Engineer: The target is a metal-binding protein: MTSTSSSLNEKTDRDTAPGVVVYVCRSCRSEADPNADPRTGATLAQAAVALGQAEGVDVRSVNCLANCKRGLSAAVRSADGWSYMFGSLSEDDAADLLVGARLLSSAPDGLMPWRGRPDSLKRGLVARIPPLNFTEET

The starting nanobody, numbered sequentially along its chain, is: EVQLVESGGGLVQTGGSLRLSCTASGSDISKLATGWYRQVPGTQYELVAGINLEGKIKYEDSVKGRFTISRDNAKNTLYLQMNSLKPEDTGMYYCAGLDYERSKASWGQGTQVTVSS

Structure prediction before any mutation:
């Protein structure tokens, strides 16, 4: 459990879902309200960060995820499992991101289950990214 | 649809106490991951205290030891007991609930807490 170099002795914050971080693009605009101030992406990011504090999910605001044309955007990144990029989210989808993060954190195979995944995270899926140590062995 | 209604805010002097209440309707509060948040104008929401689905409680460092979050499932109500209040605690306080079964977050409309010196 606890190996690695000295600077990585992560007795991590026990208030976060283990090994998962959610990144939310704060600069995205929605097509429905492109002139919103704050930007609709900032609204989503603020809500998700706040809910993550209570839920023990590490949620971080990021200036840009390079997907603003298909905003709103977020990524659910796993240390040991697959990571997921989402677009076409709305400002109301903060809860969905938390559900996705918990699903991924709890998945024994490192894949976010389809069953139980919120519709926004099915519809908005852009890509999944294999873990850093991934090898195709069969 | 889950609705959350806060009450109990007001004006109080430094060192005083207030008890905030957040009553849920449309779902049992025991099925929500709940928390109290505050916002000073022009800033983002900050978690003050929360109870997750497993019942684990978390406090923001500046309120630890002074504030107590609790939940009464029979009354469908979340509470925040605020003691030893300081002017820095002034802000709009919101209750929020995350319903994982419905993938919905609900926020109350807020209750103002003002602490005078």
């Amino acid at each position: 459990m606890t190996s690695t170099s000295s600077s990585l002795n992560e007795k991590t914050d026990r208030d976060t879902a283990p090994g998962v971080v959610v990144y939310v693009c704060r600069s995205c605009r929605s097509e429905a309200d492109p002139n919103a101030d704050p930007r609709t992406g900032a609204t989503l990011a603020q809500a998700a960060v706040a809910l993550g504090q209570a839920e023990g999910v590490d949620v971080r605001s990021v200036n840009c995820l390079a997907n603003c044309k298909r905003g709103l955007s977020a990524a659910v990144r796993s240390a040991d499992g697959w990571s997921y990029m989402f677009g076409s989210l709305s400002e109301d989808d903060a809860a969905d991101l938390l559900v996705g993060a918990r699903l991924l954190s709890s998945a024994p195979d490192g894949l976010m289950p389809w069953r139980g995944r919120p519709d926004s995270l099915k519809r908005g899926l852009v890509a999944r990214i294999p873990p850093l140590n991934f090898t195709e062995e069969t | 649809e889950v609705q959350l209604v806060e009450s109990g805010g007001g004006l109080v002097q430094t060192g005083g106490s207030l008890r905030l209440s957040c009553t849920a309707s449309g779902s049992d509060i025991s099925k929500l991951a709940t928390g109290w948040y505050r916002q000073v104008p022009g800033t983002q929401y900050e978690l003050v205290a929360g109870i997750n689905l497993e019942g684990k409680i978390k406090y923001e460092d500046s309120v630890k030891g002074r504030f107590t979050i609790s939940r009464d499932n029979a009354k469908n109500t979340l509470y925040l007991q605020m003691n030893s209040l300081k002017p820095e605690d002034t802000g709009m306080y919101y209750c929020a609930g995350l319903d994982y079964e419905r993938s919905k977050a609900s926020w109350g409309q807020g209750t103002q807490v003002t602490v005078s010196s």

All structures and binding effects here are computed rather than measured.

What does K58G do to affinity for the target?

Analyst: It reduces predicted affinity. Lys58, in the binder's CDR2, hydrogen-bonds to the backbone of target Gln53. Glycine has no side chain to reach that far, which may be why the variant has no reliable binding pose.

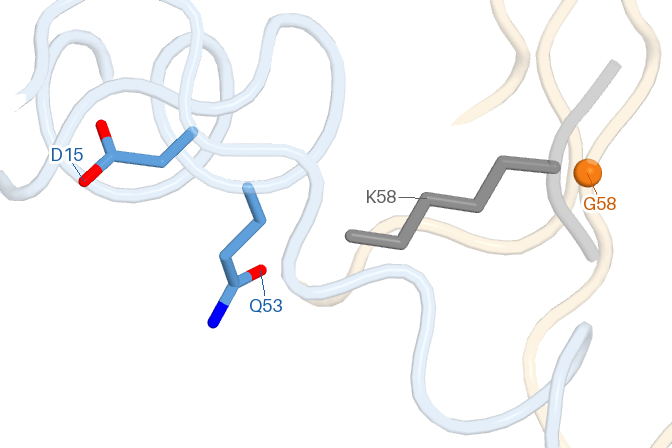
K58G, with the old side chain in gray, the new residue in orange, and target Asp15 and Gln53 in blue. Throughout, dashed lines are the polar contacts of just the one model drawn; the text counts only contacts that most of the models share.

Engineer: What is the expected effect of K58R on binding?

Analyst: It is expected to enhance binding. The hydrogen bond to target Gln53 gives way to a salt bridge with target Asp15, and arginine's long reach and flat, positive tip plausibly suit that carboxylate. This variant becomes the current lead.

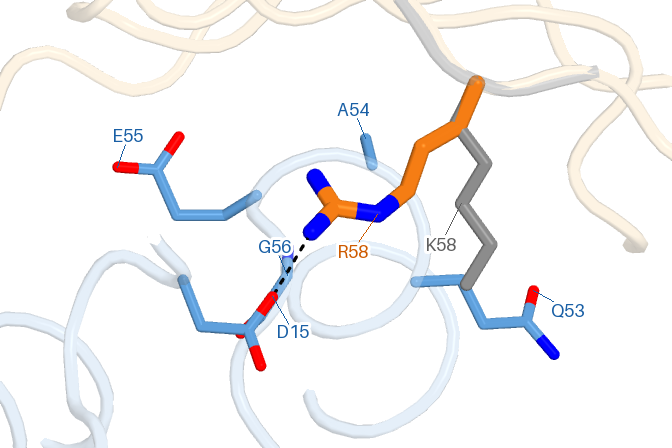
K58R near target Asp15 and Gln53, with the old binder laid onto the new pose.

Engineer: Is Y100F likely to harm binding?

Analyst: Yes, it is predicted to be harmful. Tyr100 in CDR3 hydrogen-bonds to target Glu55 and rests against target Glu55, Leu98, Val99 and Arg102. Phenylalanine keeps the packing but loses the bond, suggesting that the hydroxyl itself matters.

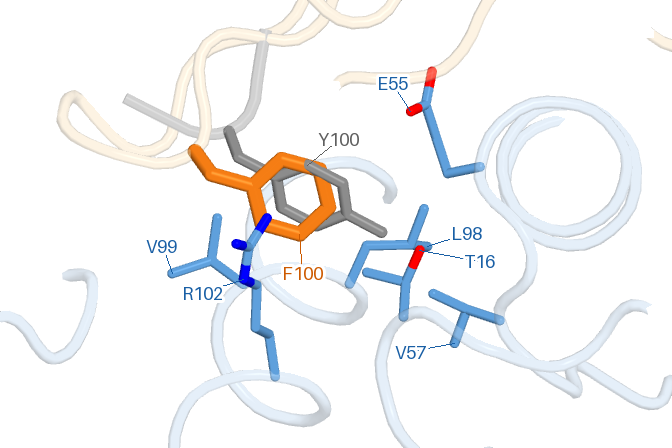
Y100F among target Glu55, Leu98, Val99 and Arg102.

Engineer: Predict the effect of T34S on complex formation.

Analyst: Complex formation is predicted to be disfavoured. Thr34 in CDR1 only grazes target Ala54, yet with serine the pose becomes uncertain. So slight a contact does not explain the cost of removing a methyl group.

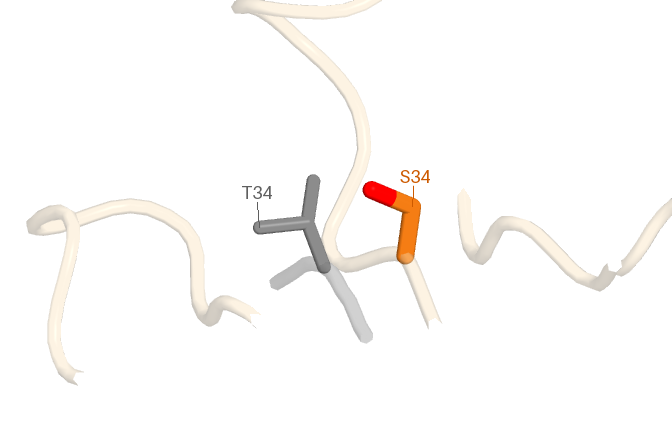
T34S, with no target residue close enough to draw.

Engineer: Which direction does binding move with G50K?

Analyst: Sharply downward, in the prediction. Gly50 in CDR2 has no persistent target contact, and the lysine variant cannot be placed with confidence. There may be no room here for a long, charged side chain.

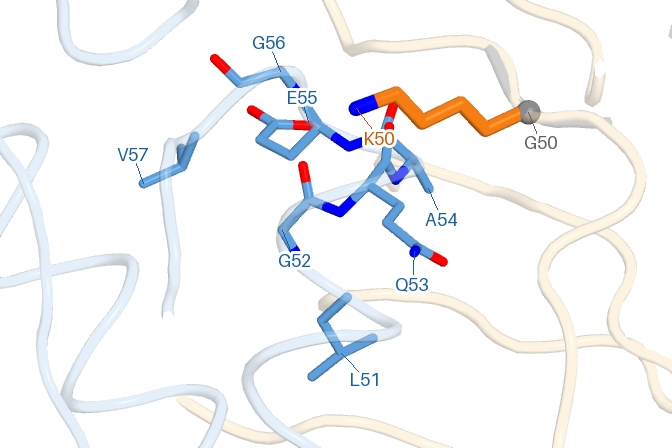
G50K laid onto the earlier pose, near target Gln53, Ala54 and Glu55.

Engineer: What does Y100R do to affinity?

Analyst: It greatly reduces predicted affinity. No dependable pose replaces the one in which tyrosine bonds to target Glu55 and lies against target Leu98, Val99 and Arg102. Arginine could in principle pair with the glutamate, but it lacks the aromatic ring and may be repelled by Arg102.

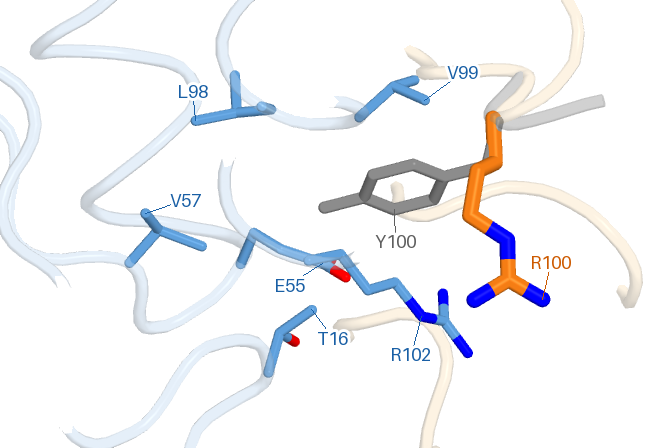
Y100R laid onto the earlier pose, among target Glu55, Leu98, Val99 and Arg102.

Engineer: What effect should I expect from A105V?

Analyst: It is expected to diminish binding. Ala105 in CDR3 sits against target Leu51, whereas valine leaves the binding geometry unresolved. Both are hydrophobic, so the likely difficulty is valine's extra, branched bulk.

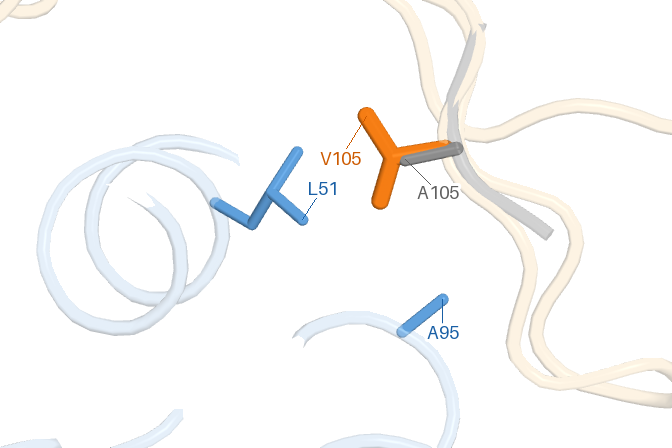
A105V laid onto the earlier pose, beside target Leu51 and Ala95.

Engineer: Is R58A likely to be harmful?

Analyst: Yes, it is predicted to be very harmful. Alanine cannot make arginine's salt bridge with target Asp15, and no convincing pose emerges. Together with the glycine result, this suggests the position needs reach and a polar tip.

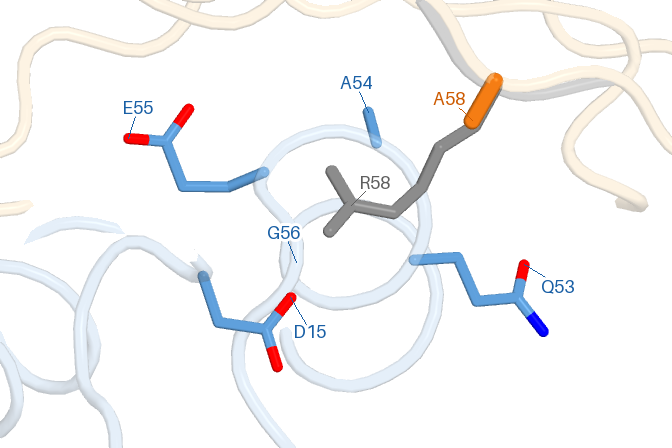
R58A laid onto the earlier pose, near target Asp15 and Gln53.

Engineer: What is the prediction for complex formation with S103Y?

Analyst: It is predicted to be strongly disfavoured. Ser103 in CDR3 lies against target Pro118, and with tyrosine the binder's placement is doubtful. A large ring probably overfills the space that serine occupies.

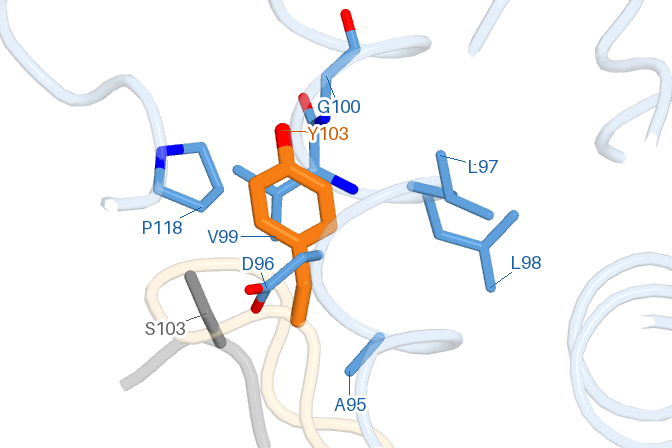
S103Y laid onto the earlier pose, near target Asp96, Val99 and Pro118.

Engineer: Which way does binding move with I57L?

Analyst: Predicted binding moves strongly upward. Neither isoleucine nor leucine at this CDR2 position keeps steady contact with the target, and a salt bridge between binder Glu54 and target Arg102 is lost. The contacts do not explain the gain, though moving the side-chain branch away from the backbone might alter how the loop sits. The current lead now carries K58R and I57L.

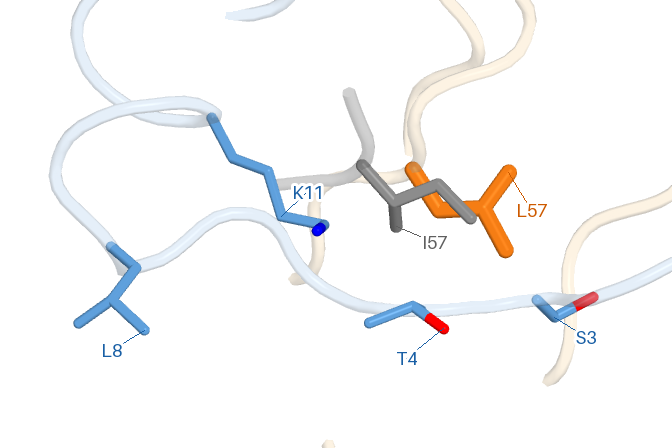
I57L with target Ser3, Thr4, Leu8 and Lys11.

Engineer: What does T34L do to affinity?

Analyst: It leaves predicted affinity about the same. Leucine brushes target Ala54 as lightly as threonine does, so the threonine hydroxyl appears dispensable. The substitution is not carried forward.

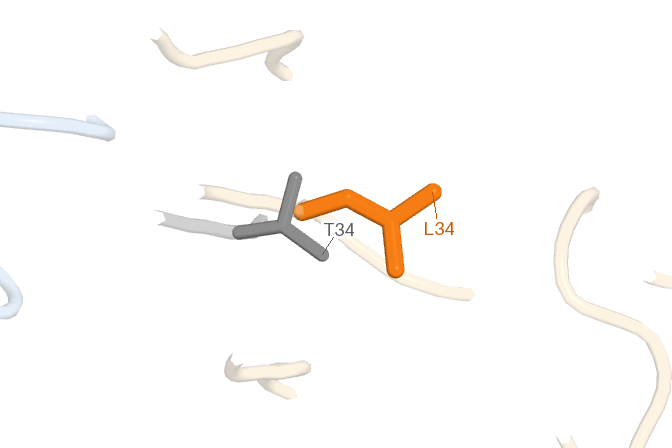
T34L, with no target residue near enough to show.

Engineer: What is the expected effect of S103D?

Analyst: It is expected to diminish binding severely. In the current lead, Ser103 hydrogen-bonds to target Asp96, while the aspartate variant has no trustworthy pose. Replacing a hydrogen-bond donor with a carboxylate probably sets negative charges against each other.

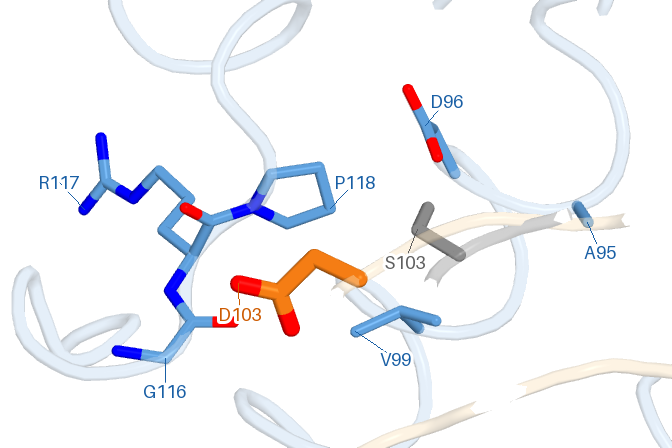
S103D near target Asp96, Arg117 and Pro118.

Engineer: Is A105Q likely to hurt binding?

Analyst: Yes, the predicted harm is large. Alanine's methyl group meets target Leu51, but with glutamine the complex is poorly defined. As with valine, size is a likely problem, and a polar amide beside leucine may add to it.

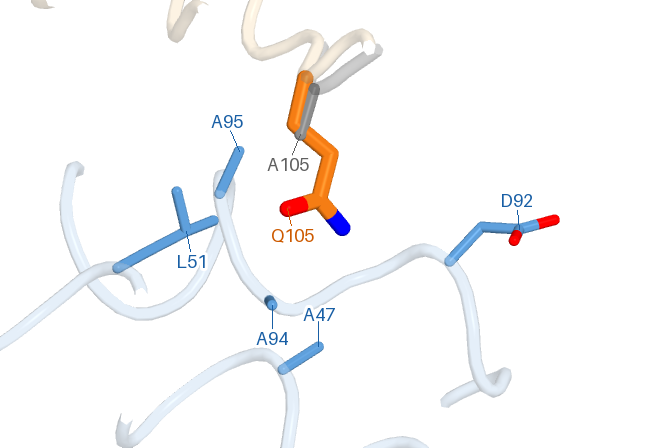
A105Q near target Ala47, Leu51 and Ala95.

Engineer: Predict how R58N affects complex formation.

Analyst: It is predicted to be disfavoured. Asparagine trades the salt bridge with target Asp15 for a hydrogen bond to the backbone of target Gln53. Binder Glu54 regains its salt bridge with target Arg102, but that apparently does not make up for a shorter, neutral residue at position 58.

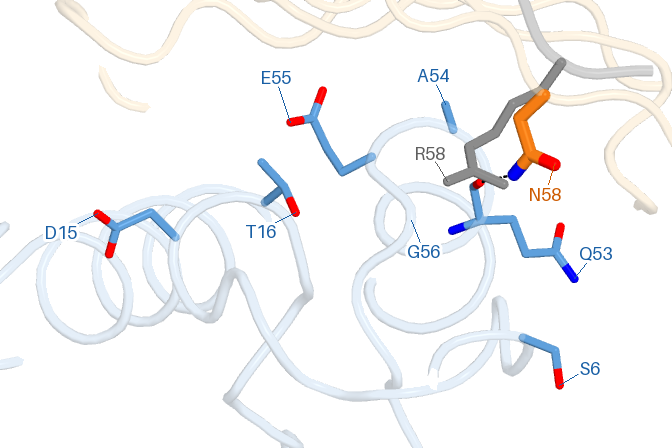
R58N near target Asp15, Gln53 and Ala54.

Engineer: Which direction does binding take with L57Y?

Analyst: Predicted binding stays roughly flat. Tyrosine, like leucine, makes no lasting target contact. The salt bridge from binder Glu54 to target Arg102 returns without a net benefit, and the current lead keeps Leu57.

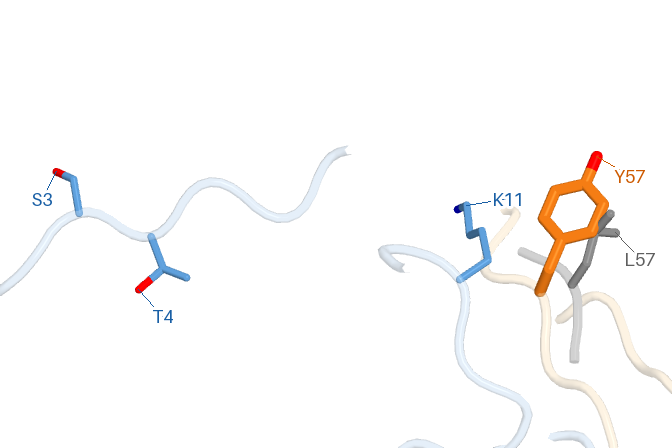
L57Y with target Ser3, Thr4 and Lys11.

Engineer: What does N52S do to affinity?

Analyst: It raises predicted affinity. Serine at this CDR2 position rests against target Glu55, as asparagine does. In addition, the backbone of binder Leu53 now hydrogen-bonds to that glutamate, and binder Glu54 pairs with target Arg102. The smaller side chain may let the loop settle closer. N52S joins the current lead.

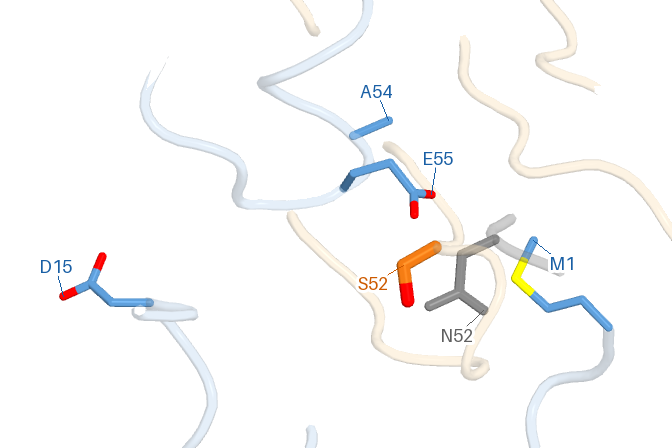
N52S near target Asp15, Ala54 and Glu55.

Engineer: What effect is expected from Y100E?

Analyst: It is expected to diminish binding greatly. Tyrosine bonds to target Glu55 and covers target Leu98, Val99 and Arg102, whereas glutamate yields no credible pose. Losing the ring and putting a negative charge near Glu55 probably both contribute.

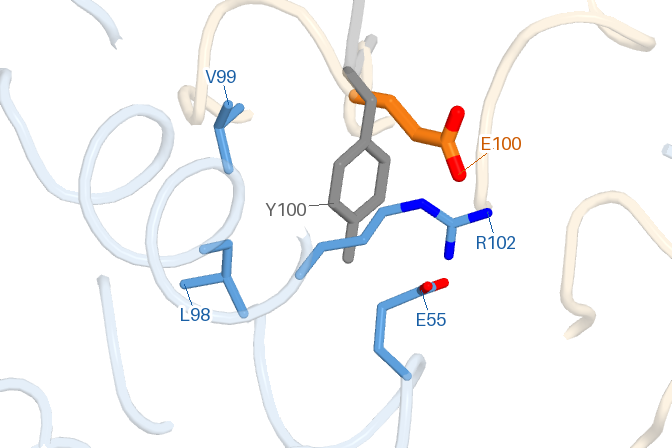
Y100E laid onto the earlier pose, among target Glu55, Leu98, Val99 and Arg102.

Engineer: Which design is best overall?

Analyst: The one carrying N52S, I57L and K58R. It is predicted to bind far better than the starting nanobody, with a confidently modelled interface. Its sequence is: EVQLVESGGGLVQTGGSLRLSCTASGSDISKLATGWYRQVPGTQYELVAGISLEGKLRYEDSVKGRFTISRDNAKNTLYLQMNSLKPEDTGMYYCAGLDYERSKASWGQGTQVTVSS

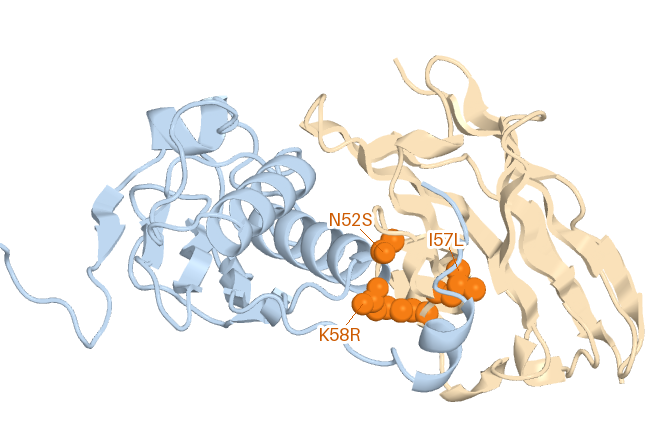
The final complex, with the target in pale blue, the binder in pale orange and the side chains changed by N52S, I57L and K58R as orange spheres.

Engineer: What does this target want from a binder?

Analyst: The predictions favour a close fit around target Glu55 and the neighbouring helical surfaces. Binder position 100 does best with tyrosine, which offers both a ring for packing and a hydroxyl for that glutamate. A small serine at 52 appears to help the CDR2 backbone reach the same residue.

At binder position 58, arginine is favoured over lysine, asparagine, alanine and glycine. Its partner is less certain: it pairs with target Asp15 in earlier leads, but in the final model it bonds to the backbone of target Ala54 and lies against target Gly56. At binder position 57, leucine beats isoleucine and tyrosine does about as well as leucine, for reasons the contacts leave open.

Binder Tyr37, Leu47 and Trp107 together cover target Ala50, Gln53 and Ala54, while binder Leu98 meets target Ala95 and Leu98, though no variant tests these positions.

The predictions favour keeping binder Gly50, Ser103 and Ala105 small. They argue against shrinking binder Thr34 to serine and against placing acidic side chains opposite target Glu55 or Asp96. They also give little reason to chase the salt bridge from binder Glu54 to target Arg102, which appears in better, worse and unchanged variants alike.